User: The target is a ryanodine receptor Ryr domain-containing protein from Prevotellaceae.

Target sequence: MPLYNIGRLLEKNNLSVSRRYDSTTEDIARLLAKGNQLIAVIDNTQLLHDLAEDTTQPNHAVAISSISIESDEIILFNPYTEEELTTYRLSSFVKAWAQSNHYIIVVNTTDRFIYEPYPICLDDVQLDDDLTELQEAIAENAHEIWAKARTDQGWTYGPERNDQKKETPDMVPYCNLPESEKLYDREMAMQTLKLVKKLGFEIKKKM

Starting minibinder: MDDKYSVELIYELRPDGSHSVLVIVRDKKGKPRRVRLISAPGEEVAPSTIIFYAEVIIQALEEEEQ

Predicted starting complex, target first:
Amino acid sequence: MPLYNIGRLLEKNNLSVSRRYDSTTEDIARLLAKGNQLIAVIDNTQLLHDLAEDTTQPNHAVAISSISIESDEIILFNPYTEEELTTYRLSSFVKAWAQSNHYIIVVNTTDRFIYEPYPICLDDVQLDDDLTELQEAIAENAHEIWAKARTDQGWTYGPERNDQKKETPDMVPYCNLPESEKLYDREMAMQTLKLVKKLGFEIKKKM
Amino acid sequence: MDDKYSVELIYELRPDGSHSVLVIVRDKKGKPRRVRLISAPGEEVAPSTIIFYAEVIIQALEEEEQ
Repeated sequence: MPLYNIGRLLEKNNLSVSRRYDSTTEDIARLLAKGNQLIAVIDNTQLLHDLAEDTTQPNHAVAISSISIESDEIILFNPYTEEELTTYRLSSFVKAWAQSNHYIIVVNTTDRFIYEPYPICLDDVQLDDDLTELQEAIAENAHEIWAKARTDQGWTYGPERNDQKKETPDMVPYCNLPESEKLYDREMAMQTLKLVKKLGFEIKKKM
Repeated sequence: MDDKYSVELIYELRPDGSHSVLVIVRDKKGKPRRVRLISAPGEEVAPSTIIFYAEVIIQALEEEEQ
């Protein structure tokens, strides 16, 4: 089952669900303190044993009830092995959690919903220089997709954005976009390529 | 998945004033999985918490069918 399918029943019941990679134990503490409920995806073998072997039970969902970073403790519901909330060593959980690239499903069950964008930080990821051509192609095509969708909705060029007339200065070919707009498209392309690499995928151009 | 599972709740007020809810999820074969949720004294277990833990159990039942 793809990881993004975990939590779909909650979405069908109109609960607010978001999904995150590269989370930290501090993120868990912060999200719990805000009243969210969390599912983590782990290797269950790593949680139950301190193994050096290649034995794995990947993609196992556990509920997080509470965390104490200072005490090296986390309380989980692990339905594979228990019927009650159980305390585990936080350090053991973190090792098991690394299997999914620290993936969590965040469920907002409170009446006070405040959306706060929190993209994965990719500053430590370096792209190979040979991906610059691909980055530029992605950026230009993203603009073309946006422009086509806007054109289909009746938007045309205007020197200033006017929502009532459906006019925008960005209704031009990519090469005629202001440099600031091109940089935005390039940044989105770069972040996408970095995330692919961060999650353990490779991008190779065929000869 | 909508009709594939049933959920049963067994509510208990404990002597210390805490509330206990046993969440029992059964698949189409009738095999149960369960979790006991215990509140602080004087507090209830929220319905959204119950739904959340039922989802976690359903995910475990899906894992077992593979």

Expert: All structures and effects discussed here are a model's predictions, plausible but not confirmed by measurement.

User: What does V56A/Q59M do? On the binder's helix, V56 rests against target I39, A63, F77 and P79, and Q59 against target I6.

Expert: The variant is a poorer predicted binder, so the starting design remains the baseline. A56 only grazes target P79, and M59 brushes several residues without settling on any. Binder E63 also loses its hydrogen bond to target H60. Shrinking the valine probably leaves a hydrophobic patch underfilled, though either mutation could contribute.

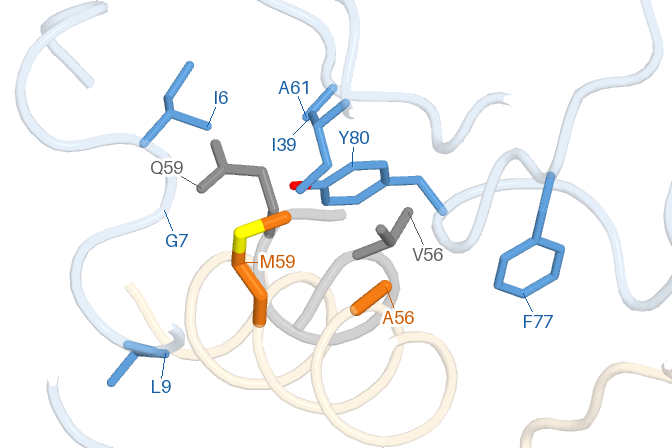
Q59M and V56A, with old side chains in gray and new ones in orange, near target I6, I39, F77 and Y80 in blue. The close-ups each come from a single predicted structure, whose polar contacts are dashed; the discussion ignores those that don't recur across predictions.

User: What about I51L/E63D, also on the helix? I51 lightly touches target L10 and L15, while E63 hydrogen-bonds to target H60 and the backbone of A61.

Expert: The predicted effect is positive, and both mutations enter the baseline. L51 packs against target L10 and N13, while D63 switches to target Y80, lying against it and forming a hydrogen bond. Leucine's shape may suit the target helix better, and the shorter acid may be well placed for the tyrosine, but their contributions cannot be separated.

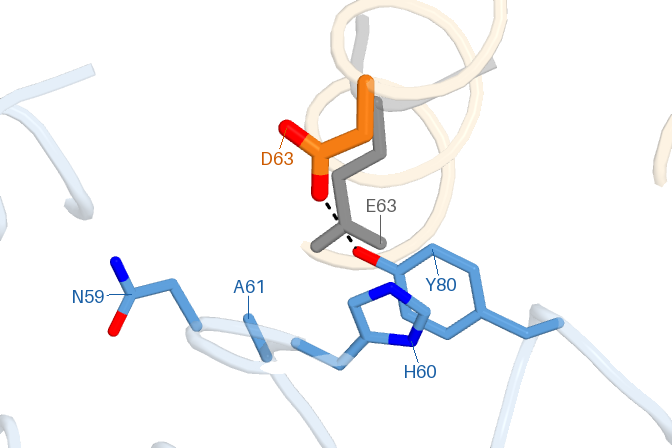
E63D beside target N59, H60, A61 and Y80.

User: Binder Y53 lies against target A63, F77 and L85, and binder A60 against target P79 and Y80. How does Y53I/A60I fare?

Expert: It is predicted to be very damaging, and the baseline stays. No reliable bound arrangement emerges, so there are no new contacts to read. Isoleucine may cover too little surface in place of the aromatic ring, take up too much room in place of alanine, or both.

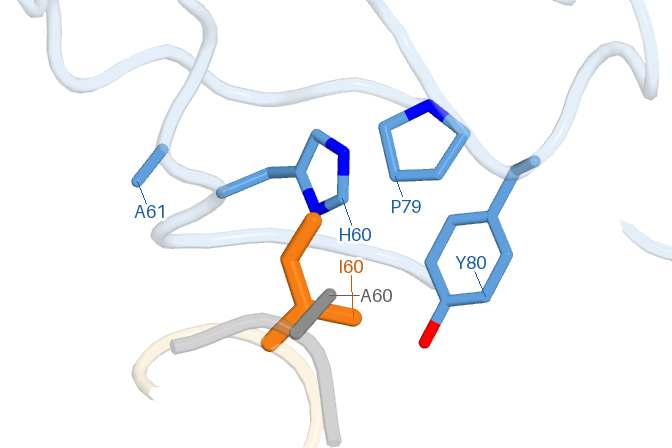
A60I with target H60, A61, P79 and Y80.

User: And R34Y/I57Y? R34, on the binder's third strand, packs against target E83 and forms a salt bridge with it. I57, on the helix, touches target F77.

Expert: This pair is expected to hurt badly and is dropped. The binder's placement becomes uncertain. Losing the positive charge beside E83 and forcing a larger ring against F77 are both plausible causes.

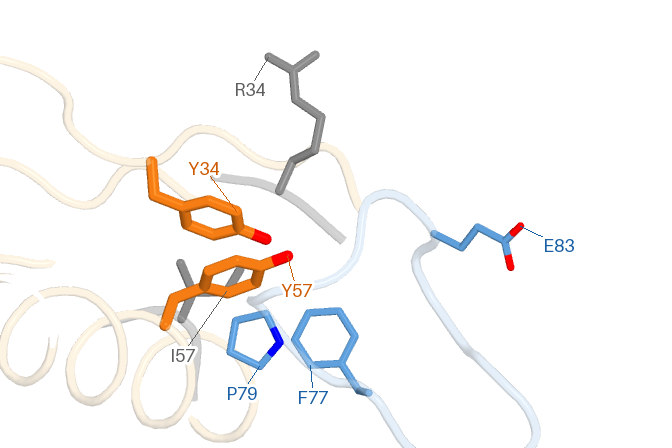
I57Y and R34Y near target F77, P79 and E83.

User: What if R34L alone replaces that partner of target E83?

Expert: The result is a far poorer predicted binder, so arginine stays. This one mutation is enough to leave the complex without a dependable structure. Leucine offers neither charge nor hydrogen bonds, which suggests that a purely hydrophobic side chain is a bad neighbor for the target's carboxylate.

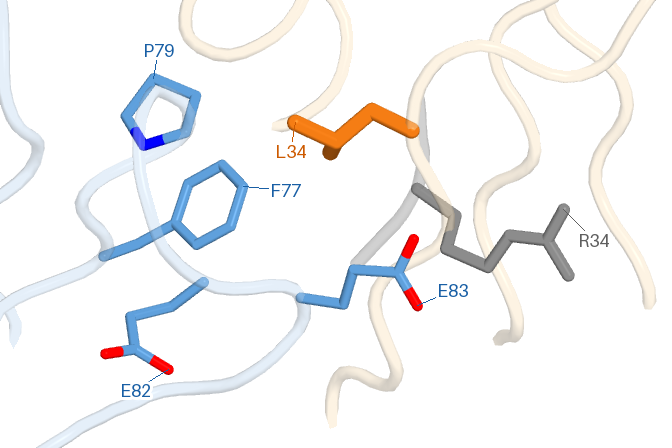
R34L, laid onto the baseline's pose, with target F77, P79, E82 and E83.

User: On the helix, E55 contacts target G7, L9 and L10 and hydrogen-bonds to the G7 backbone. What happens with E55Q?

Expert: It is predicted to be tolerated, with no real gain, and the baseline keeps E55. Q55 still lies against target L9 and L10 but loses the contacts with G7, and binder T49 no longer packs against target Q37. Neither the charge at position 55 nor that hydrogen bond seems essential.

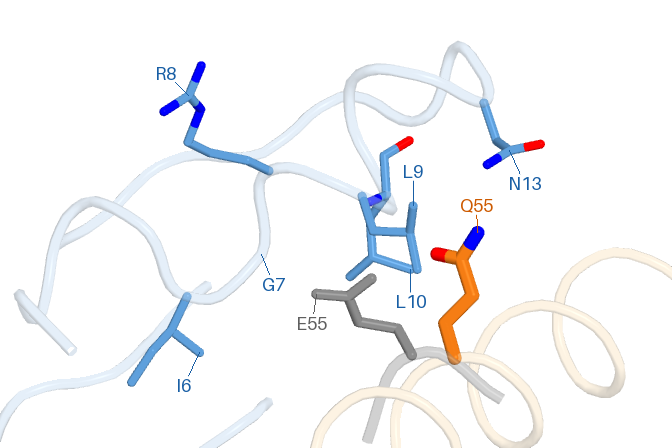
E55Q among target G7, R8, L9 and L10.

User: How about S48T/I57L? Binder S48 touches target L15 and T109 and hydrogen-bonds to the T109 backbone, while binder I57 meets target F77.

Expert: Together they are predicted to be advantageous, and both are carried forward. T48 and L57 keep the same partners. Elsewhere, binder E55 gains a hydrogen bond to the backbone of target L9, and binder V56 loses contact with target A63. The helix may sit a little differently, but the contacts do not clearly explain the gain or assign it to either mutation.

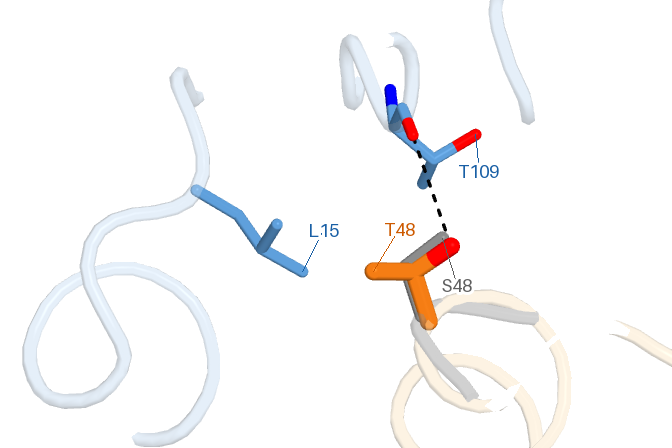
S48T next to target L15 and T109.

User: What does T49Y/A60I do? On the helix, T49 hydrogen-bonds to target Q37, and A60 sits against target P79 and Y80.

Expert: The predicted effect is strongly negative, and neither mutation is kept. The model cannot place the binder with confidence. Both side chains grow, so crowding is a reasonable guess. A60I also appears in the damaging Y53I/A60I, which casts suspicion on it without isolating it.

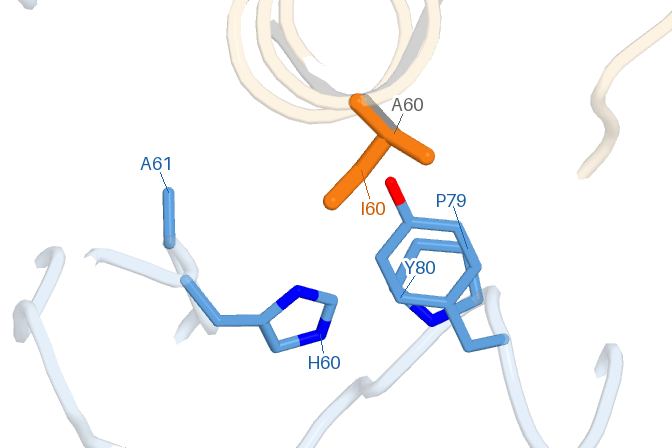
A60I and the nearby target residues H60, A61, P79 and Y80.

User: And T48S/Q59E? Binder T48 contacts target L15 and T109, with a hydrogen bond to the T109 backbone, and binder Q59 leans on target I6.

Expert: This variant is expected to hurt, leaving the baseline as it is. S48 keeps the packing but lacks the hydrogen bond, and E59 still touches I6. Serine makes that bond in an earlier baseline, so it is capable of doing so. The cost may come from losing threonine's methyl group or from putting a charge beside the hydrophobic I6.

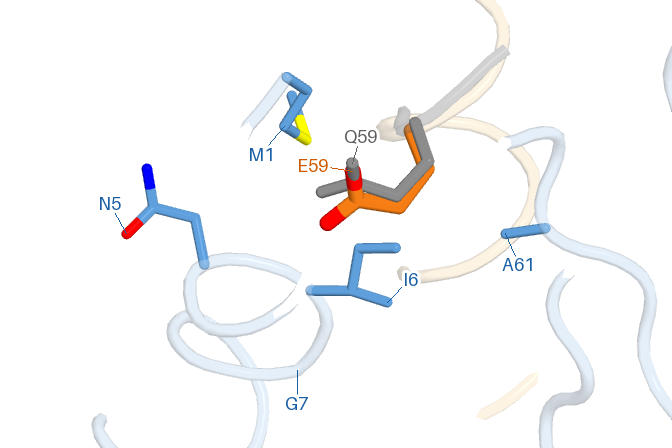
Q59E with target M1, N5, I6, G7 and A61.

User: R34N/T49V changes the binder's salt bridge partner for target E83 and its hydrogen bond partner for target Q37. What is predicted?

Expert: It is a poorer predicted binder and is set aside. N34 still touches E83 but has no salt bridge, V49 hardly reaches Q37, and binder L51 loses contact with target L9. Valine lacks threonine's hydroxyl and asparagine lacks arginine's charge, and either loss could matter. The setback is milder than with R34L, perhaps because asparagine is still polar.

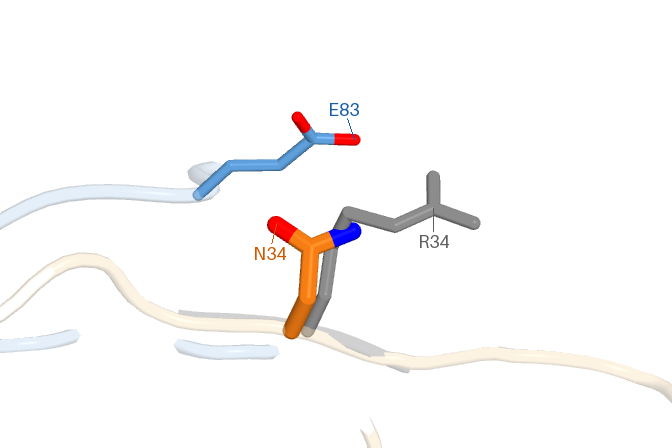
R34N beside target E83.

User: What about R34K, at that same salt bridge to target E83?

Expert: The predicted effect is about neutral, and R34 stays in the baseline. K34 packs against E83 without a modelled salt bridge. Taken with the other substitutions here, this suggests that a long, positively charged side chain suits the site even without arginine's exact pairing.

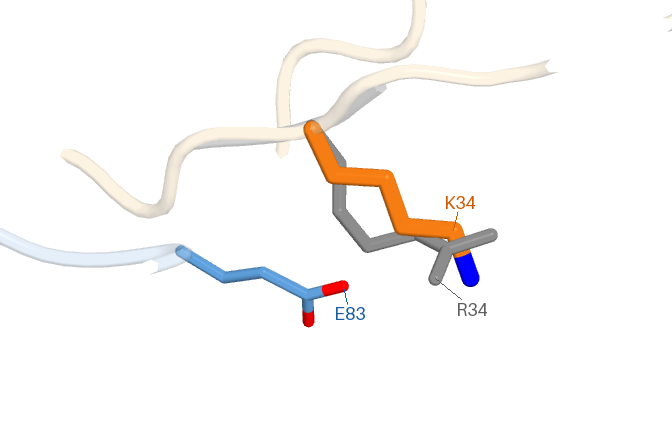
R34K beside target E83.

User: How does R34Y/Y53M fare? Binder R34 pairs with target E83, and binder Y53 covers target A63, F77 and L85.

Expert: It is predicted to be severely damaging and is not adopted. No trustworthy complex results. Tyrosine may be unsuitable beside E83, as leucine appears to be, and flexible methionine may be a weak substitute for a flat ring. The pair does not show which matters more.

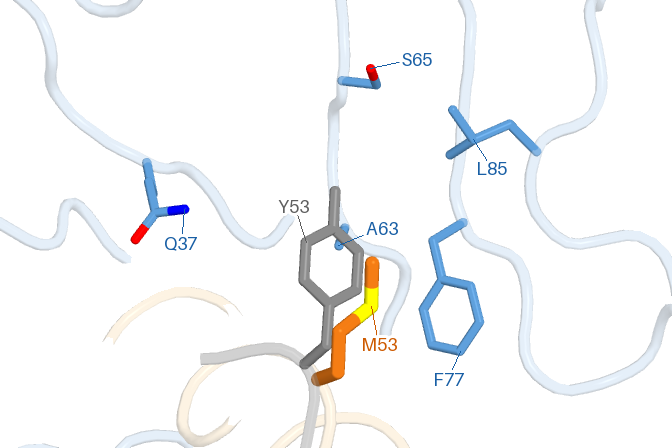
Y53M among target Q37, A63, S65, F77 and L85.

User: Near the end of the binder's helix, D63 touches target Y80 and hydrogen-bonds to it. What does D63K do?

Expert: This mutation is expected to help, and it joins the baseline. K63 gives up the hydrogen bond to Y80 but still lies against it, adds packing with target H60, and hydrogen-bonds to the backbone of target P58. Lysine's long hydrocarbon stem probably suits the two rings while its amine reaches a backbone carbonyl. No salt bridge appears, so reach may matter as much as the reversed charge.

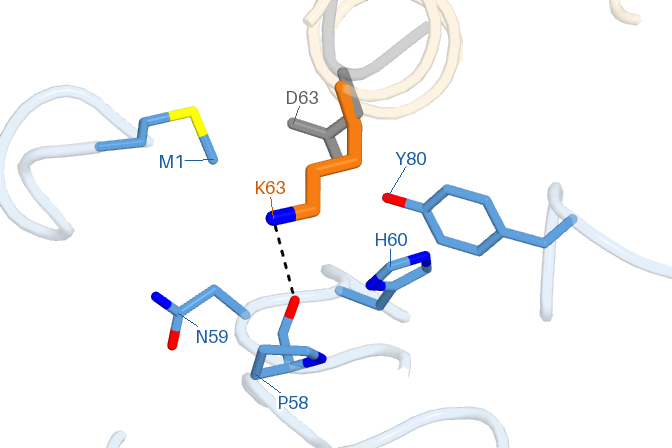
D63K with target P58, N59, H60 and Y80.

User: And V35N/A60Q? V35, on the binder's third strand, contacts target F77, and A60, on its helix, meets target P79 and Y80.

Expert: That makes a much poorer predicted binder, so the baseline holds. The bound geometry is too uncertain to interpret. Asparagine puts a polar amide by a hydrophobic ring, and glutamine may be too large for position 60, in keeping with the variants containing A60I.

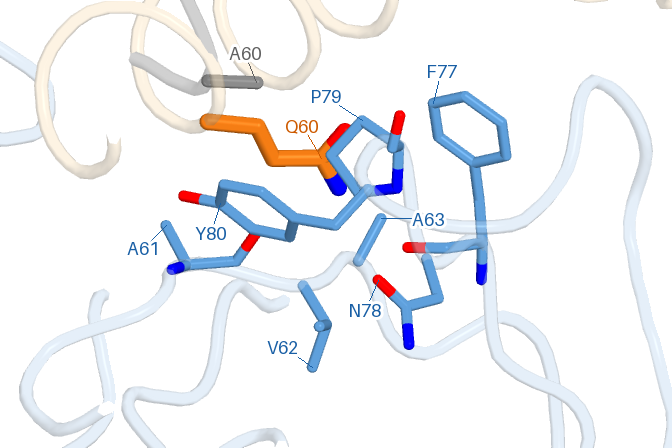
A60Q, superimposed on the baseline's pose, near target A61, F77, P79 and Y80.

User: Binder F52 nestles among target Q37, L38, I39, A63 and V107, and binder Q59 touches target I6. What about F52M/Q59L?

Expert: The predicted effect is negative, and the pair is left out. M52 keeps target Q37 and I39 and picks up L10, but loses L38, A63 and V107. L59 touches target M1 as well as I6. The binder's own M1 now meets target L9, and its E55 hydrogen-bonds to the backbone of target L10. These additions may fail to offset the loss of phenylalanine's broad fit, although Q59L could carry its own cost.

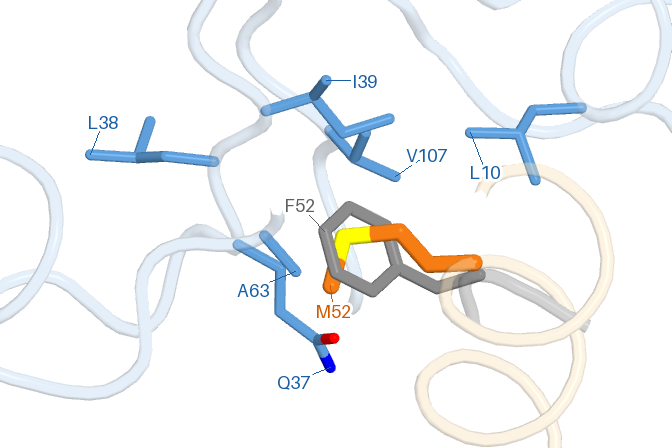
F52M among target L10, Q37, L38, I39, A63 and V107.

User: What happens with R33M/R36K on the third strand? R33 hydrogen-bonds to the backbone of target P79, and R36 pairs backbone to backbone with target E83.

Expert: It is expected to hurt greatly, and both arginines stay. The model finds no convincing way to seat the binder. Methionine cannot donate a side-chain hydrogen bond, whereas lysine could in principle keep a backbone pairing. That points tentatively to R33M, but neither mutation is seen alone.

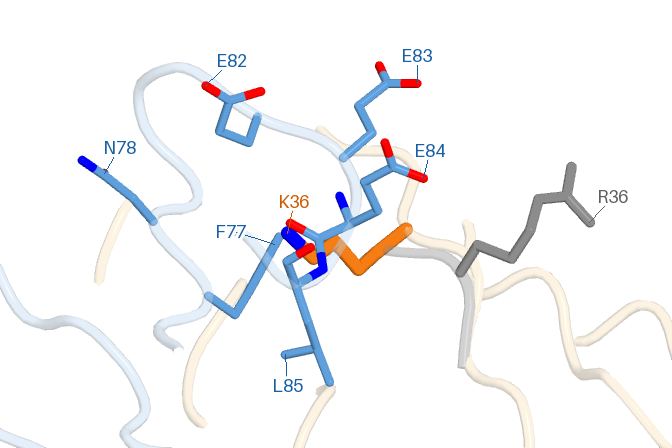
R36K, laid onto the baseline's pose, with target F77, E82, E83, E84 and L85.

User: And Y53D/E55A? Binder Y53 rests on target A63, F77 and L85, while binder E55 lies along target G7, L9 and L10 and bonds to the G7 backbone.

Expert: The variant is predicted to be highly damaging and is discarded. Its position on the target is unresolved. A short, charged aspartate is probably a poor match for the hydrophobic surface under Y53, and alanine may also give up packing that glutamine preserves in E55Q.

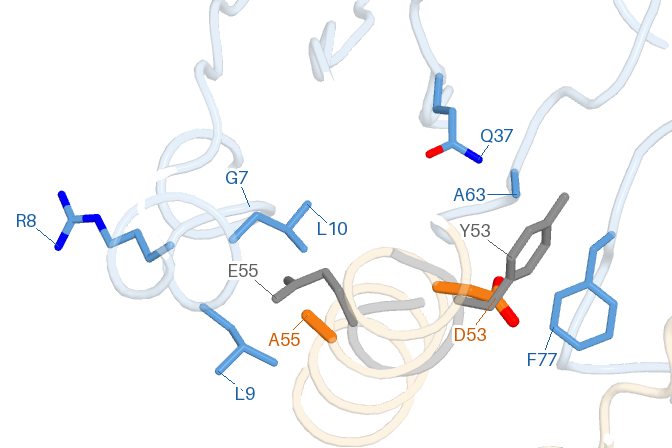
E55A and Y53D, overlaid on the baseline's pose, near target G7, L9, L10, A63 and F77.

User: What does D27N do? D27 is on the binder's second strand and makes no lasting contact with the target.

Expert: It is predicted to be tolerated, with essentially no change, so the baseline keeps D27. N27 has no consistent target contact either, which likely explains the indifference.

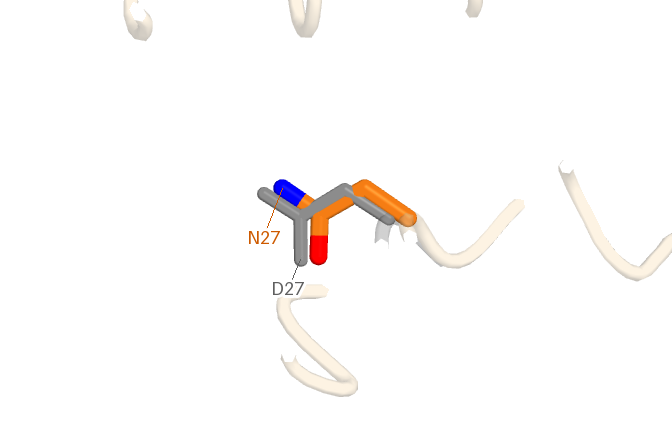
D27N, with no target residue close enough to be drawn.

User: Which design comes out best overall?

Expert: It is the one carrying S48T/I51L/I57L/E63K, with position 63 reached by way of aspartate. It is a far better predicted binder than the start, and its interface is modelled with confidence.

Final sequence: MDDKYSVELIYELRPDGSHSVLVIVRDKKGKPRRVRLISAPGEEVAPTTILFYAEVLIQALEKEEQ

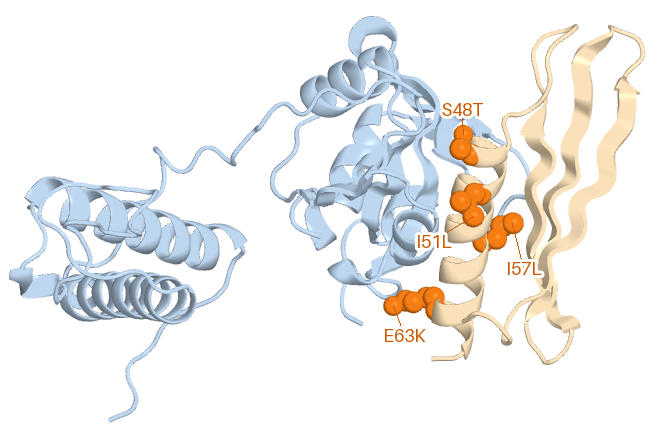
The whole final complex, with the target in pale blue, the binder in pale orange and side chains that differ from the start as orange spheres.

User: What does this target want from a binder?

Expert: The predictions favor a helix with a hydrophobic face. Aromatic F52 and Y53, with aliphatic V56 and L57, cover the target surface around I39, A63, F77, L85 and V107, and binder V35 joins them at target F77. Binder position 60 appears to need a small residue against target P79 and Y80. These preferences come from paired mutations, so each is an inference.

Around that core, the favored binder has T48 by target T109, T49 bonding to target Q37, L51 against target L9, L10 and N13, and Q59 on target I6. Glutamate or glutamine serves at position 55. The clearest single gain is lysine at 63, reaching target P58, H60 and Y80.

On the binder's strand, the predictions favor arginine or lysine at 34 beside target E83, and keeping R33 and R36, which bond to the target backbone. They argue against a hydrophobic residue at 34 and, less directly, against bulk at 49, 57 or 60, losing the rings at 52 and 53, shrinking V56, or putting polar groups into the hydrophobic core.